The target is the type I-B CRISPR-associated protein Cas5b from Bacteroidota.

Target sequence: MEIKKTLVFDIWGDYAHFKKIYVTTSALTYSLPFKTSIFGLVGAIIGLDNRENKYLDYFDEANCRLAIQVINPIRILRININLSPKTGPIKDNRKPTTMEYIVKPCYRIFFSHTNDEIYNSLKENLEEKKSVYTPVLGLAHCLANFQFLGEYEIKEDNGIAVIDSILLKSEVKSLDTSSWNENQVRIQEQAMYPLEMNTTREVTKRDNILFDLNGNPIQAEVEKYYRLILKGQPVNIIMM

Starting minibinder: MSKEEFSEAFEEFAFLLLQYIFEKKGKSFDDDDEDISLDLDREEMKELIKNMKKKGYDTERVEKAFLN

Every structure and every change in binding described here is a computed prediction, not a measurement.

The first step swaps F to V at position 6, in the binder's first helix, where the ring rests against the target's P89 and I90. The swap is predicted to be harmless but brings no gain, so the parent sequence stays. Valine still reaches P89, suggesting that the I90 contact matters little.

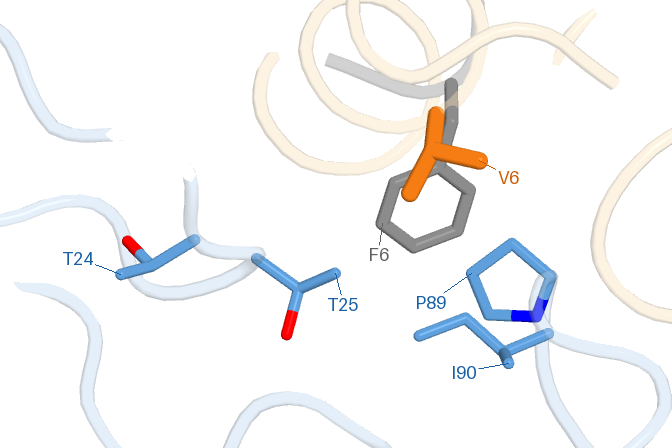
The swap of F to V at position 6 near target P89 and I90, with the old side chain gray, the new one orange and target residues blue. Here and below, any dashes link polar atoms that lie close in one sampled model; the text counts only contacts that most of the models share.

Further along that helix, L18 lies against the target's Y15 and Y101. Swapping L to K at position 18 ranks worse. The variant cannot be placed reliably on the target, perhaps because a charge is costly on this largely nonpolar patch.

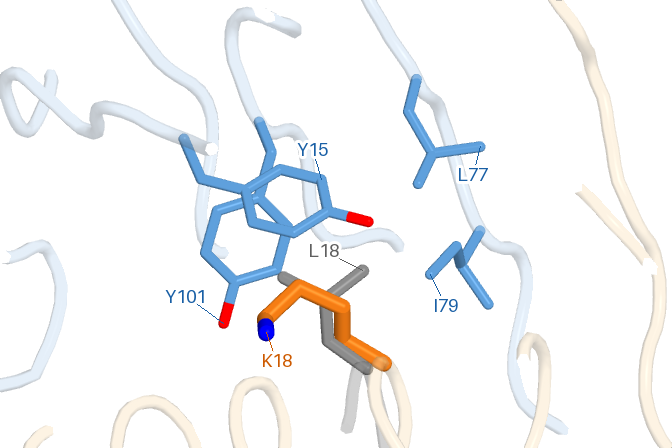
The swap of L to K at position 18, with target Y15, L77, I79 and Y101.

The next step combines F to Y at position 22, D to F at position 41 and A to G at position 65. F22 contacts target Y15, while D41 grazes S84 and A65 grazes G88 and P89. The predicted effect is strongly negative. With no dependable model of the complex, no single swap can be blamed.

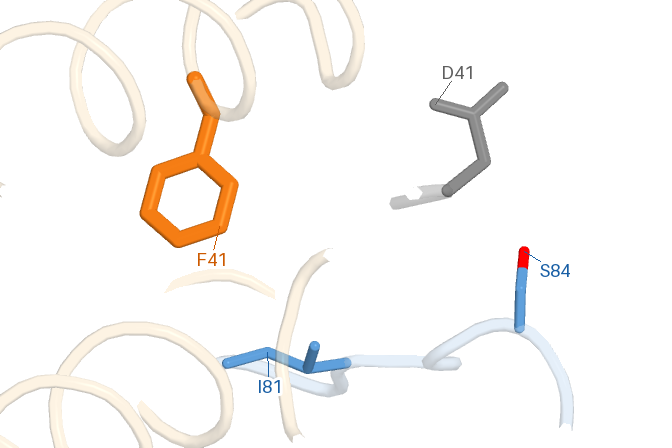
The swap of D to F at position 41, overlaid on the parent's pose, with target I81 and S84.

Now come L to D at position 18, E to F at position 34 and S to M at position 37. L18 meets the two target tyrosines, E34 forms a backbone hydrogen bond with target R78, and S37 brushes N80. The set is predicted to be harmful, and its placement is uncertain. A charge at position 18 is again a suspect, though not an isolated one.

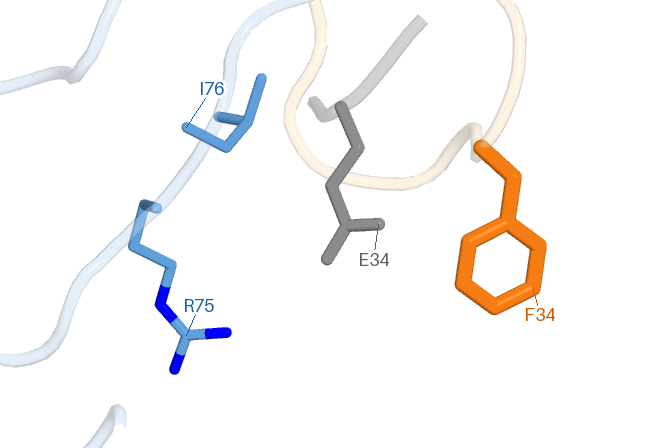
The swap of E to F at position 34, overlaid on the parent's pose, with target R75 and I76.

Another step swaps L to F at position 17, F to Y at position 29 and D to F at position 41. L17 sits against target I81, while F29 and D41 only skim Y15 and S84. This variant ranks far worse and yields no trustworthy pose. F41 appears in both large drops so far, but always in company.

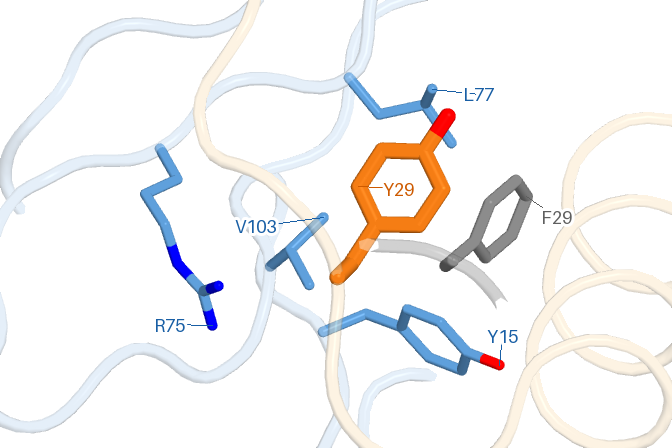
The swap of F to Y at position 29, with target Y15, R75, L77 and V103.

L to V at position 17, facing target I81, is then paired with E to D at position 23, which has no lasting target contact. The pair is predicted to be helpful and enters the parent sequence. V17 keeps I81, and D23 remains uninvolved. The binder's I36 gains target I79, while E34 loses its backbone bond to R78. A smaller side chain at 17 may let the helix settle better, though neither swap is tested alone.

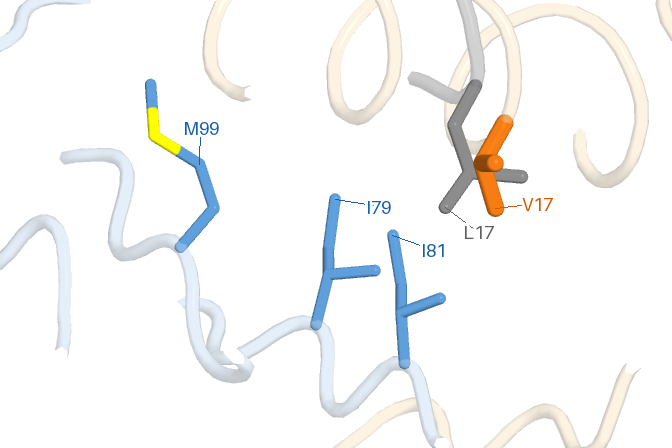
The swap of L to V at position 17, with target I79, I81 and M99.

The following step makes F to L at position 10, E to R at position 11 and L to I at position 40. In the updated parent, F10 contacts target I81 and P96 through T98. E11 forms a salt bridge with K19 and touches M99 and L139, while L40 meets L83 and bonds to the backbone of N82 and S84. The predicted effect is negative. L10 shifts to target T25 through A27, R11 hydrogen-bonds to H17, and I40 touches I81 but loses L83 and S84. Giving up the ring's site and part of the strand pairing probably outweighs the new contacts.

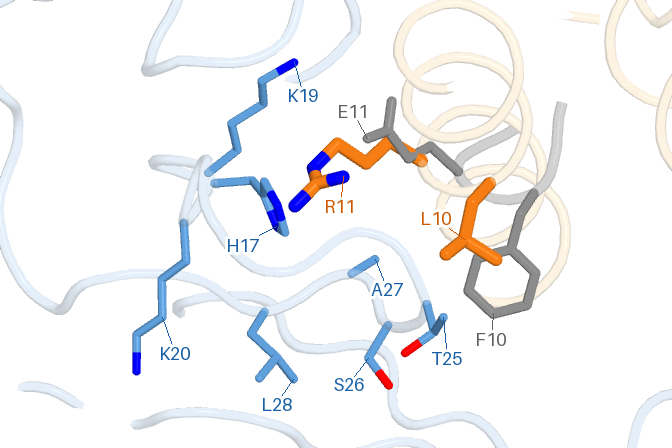
The swaps of E to R at position 11 and F to L at position 10, with target H17, K19 and T25 through L28.

D41, the loop residue skimming target S84, is next changed alone, D to V at position 41. This ranks worse. Valine only grazes S84 and T87, so the contacts explain little. Together with the F41 variants, it suggests that this loop prefers a polar residue.

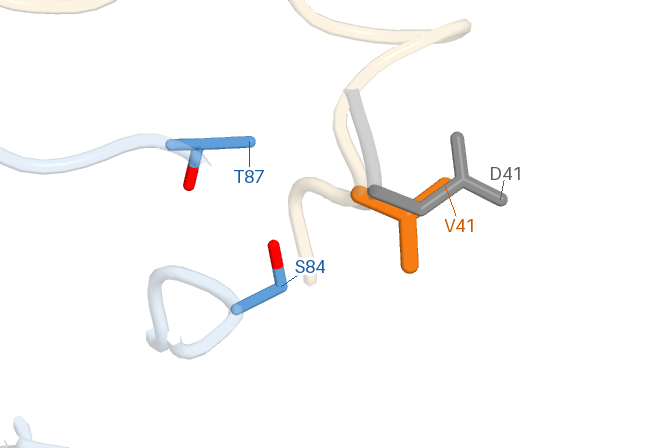
The swap of D to V at position 41, with target S84 and T87.

Next are E to K at position 11, F to L at position 29 and D to W at position 33. E11 and D33 form salt bridges with target K19 and R75, respectively, and F29 now leans on L77. The combination ranks better and becomes the parent sequence. K11 lies near the like-charged K19 but contacts A27, M99 and L139. L29 reaches target D14, Y15, V103 and K104, W33 covers L77 and V103, and the binder's F15 gains Y15 and Y101. Broader nonpolar contact plausibly repays both lost salt bridges.

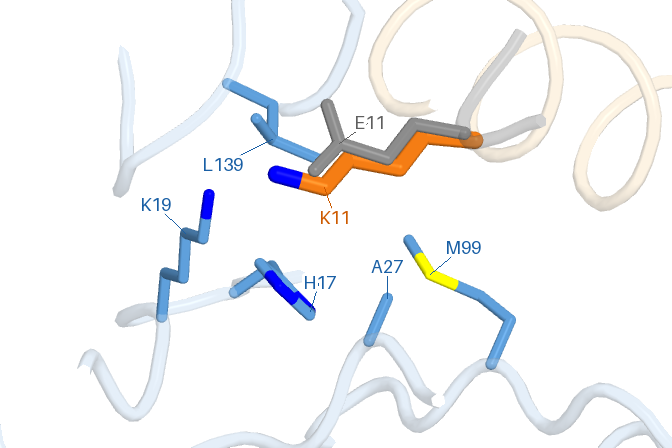
The swap of E to K at position 11, with target H17, K19, A27, M99 and L139.

In the binder's strand, S37 lightly touches target N80. Swapping S to N at position 37 is predicted to be harmless, and the parent is unchanged. N37 hydrogen-bonds to N80, but the binder's D35 loses its bond to the R78 backbone, so the two may cancel.

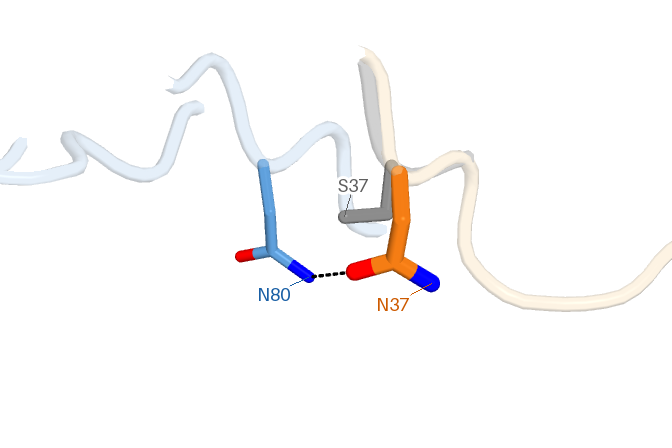
The swap of S to N at position 37, with target N80.

W to D at position 33 then accompanies E to V at position 34. W33 covers target L77 and V103, and E34 just brushes L77. The pair is predicted to be very harmful. D33 finds a salt bridge with R78, and V34 touches L77 and bonds to the R78 backbone, but the binder's V17, Q19 and L29 each lose a contact. Removing the indole is a likely cause, although V34 may contribute.

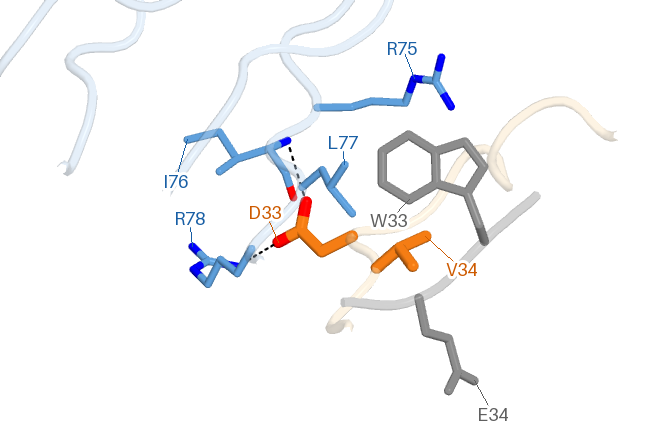
The swaps of W to D at position 33 and E to V at position 34, with the parent overlaid on the new pose, beside target R75 through R78.

The next swaps are K to G at position 27, which has no stable target partner, and D to E at position 35, which rests on target R78 and bonds to its backbone. The predicted effect is negative. E35 bonds to N80 instead, and the binder's F15 loses Y15 and Y101. Either the longer acid or the flexible glycine could be displacing the loop and neighboring helix.

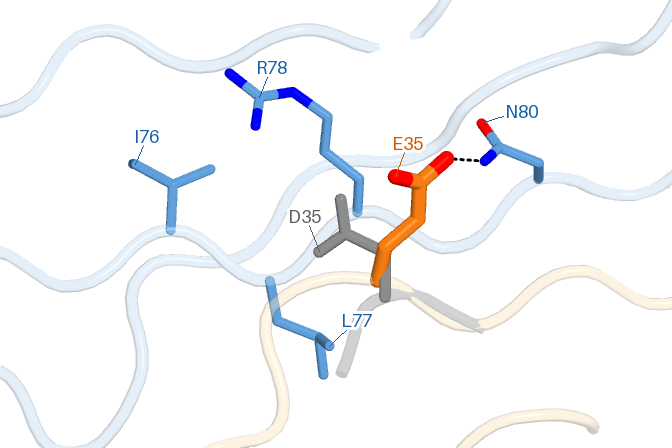
The swap of D to E at position 35, with target I76, L77, R78 and N80.

A further step joins A to H at position 14, E to V at position 34 and D to E at position 35. These positions touch target M99, L77 and R78, respectively. The variant ranks worse. H14 adds I79, I81 and T97, V34 bonds to the R78 backbone, and E35 again bonds to N80. However, the binder's F10 loses I81 and M99, and I36 loses I79, so histidine may be crowding out its neighbors.

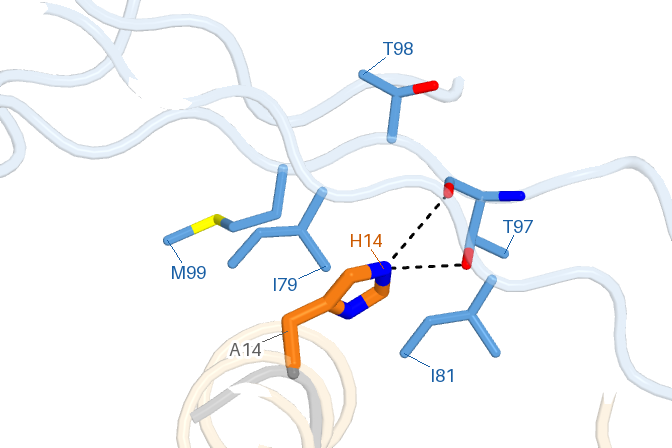
The swap of A to H at position 14, with target I79, I81 and T97 through M99.

F6 by now has no persistent target contact. Swapping F to Y at position 6 has a neutral predicted effect and is not kept. Y6 merely grazes target L83, consistent with a tolerant position.

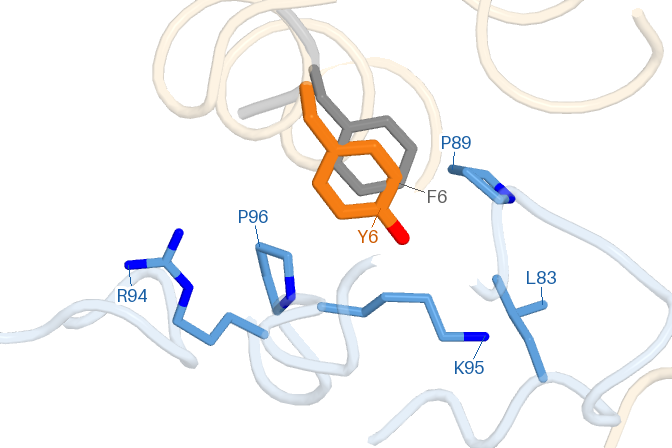
The swap of F to Y at position 6, with target L83, P89 and R94 through P96.

L18 currently contacts target Y15, L77, I79 and Y101. The swap of L to A at position 18 is predicted to be helpful and is kept. Alanine makes only light contact, yet the binder's F22 gains L77, F6 gains P96, and the K11 backbone bonds to Y101. Unlike lysine or aspartate, tried on an earlier parent, alanine frees space without adding charge, which may let the helix seat more closely.

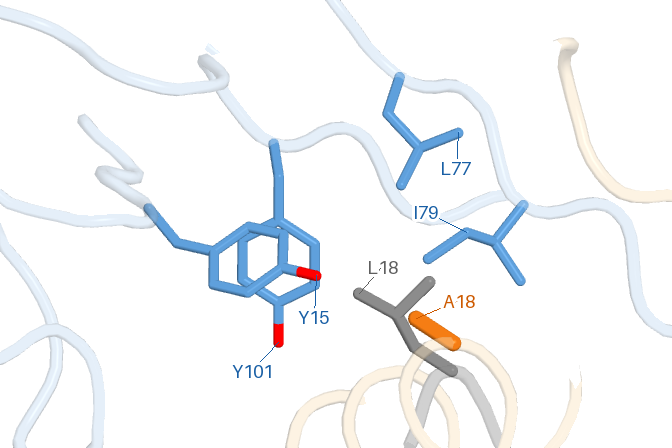
The swap of L to A at position 18, with target Y15, L77, I79 and Y101.

The best design carries K11, V17, A18, D23, L29 and W33, and ranks far better than the start, with a confidently predicted interface.

Final minibinder: MSKEEFSEAFKEFAFLVAQYIFDKKGKSLDDDWEDISLDLDREEMKELIKNMKKKGYDTERVEKAFLN

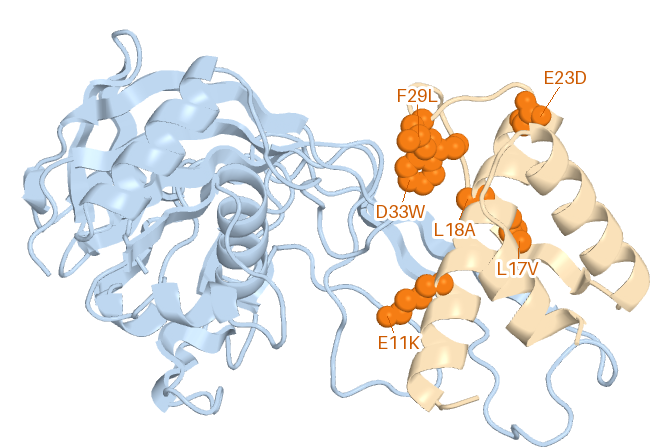
The final complex, with the target pale blue, the binder pale orange and side chains that differ from the start as orange spheres.

For this target, the predictions favor a binder strand whose positions 36, 38 and 40 pair with the target backbone from R78 to S84, with L40 against L83. Beside it, the helix does best with aromatic rings at 10, 13, 15 and 22 and small nonpolar residues at 14, 17 and 18, together covering target Y15, L77, I79, I81, M99 and Y101. In the binder's loop, L29 and W33 suit the patch around target V103, while short aspartates are preferred at 35 and 41. Positions 6 and 37 tolerate the swaps tried.

The predictions argue against charge at 18, hydrophobic residues at 41 and, less certainly, bulk at 14. They also discourage giving up nonpolar coverage for an extra salt bridge or hydrogen bond.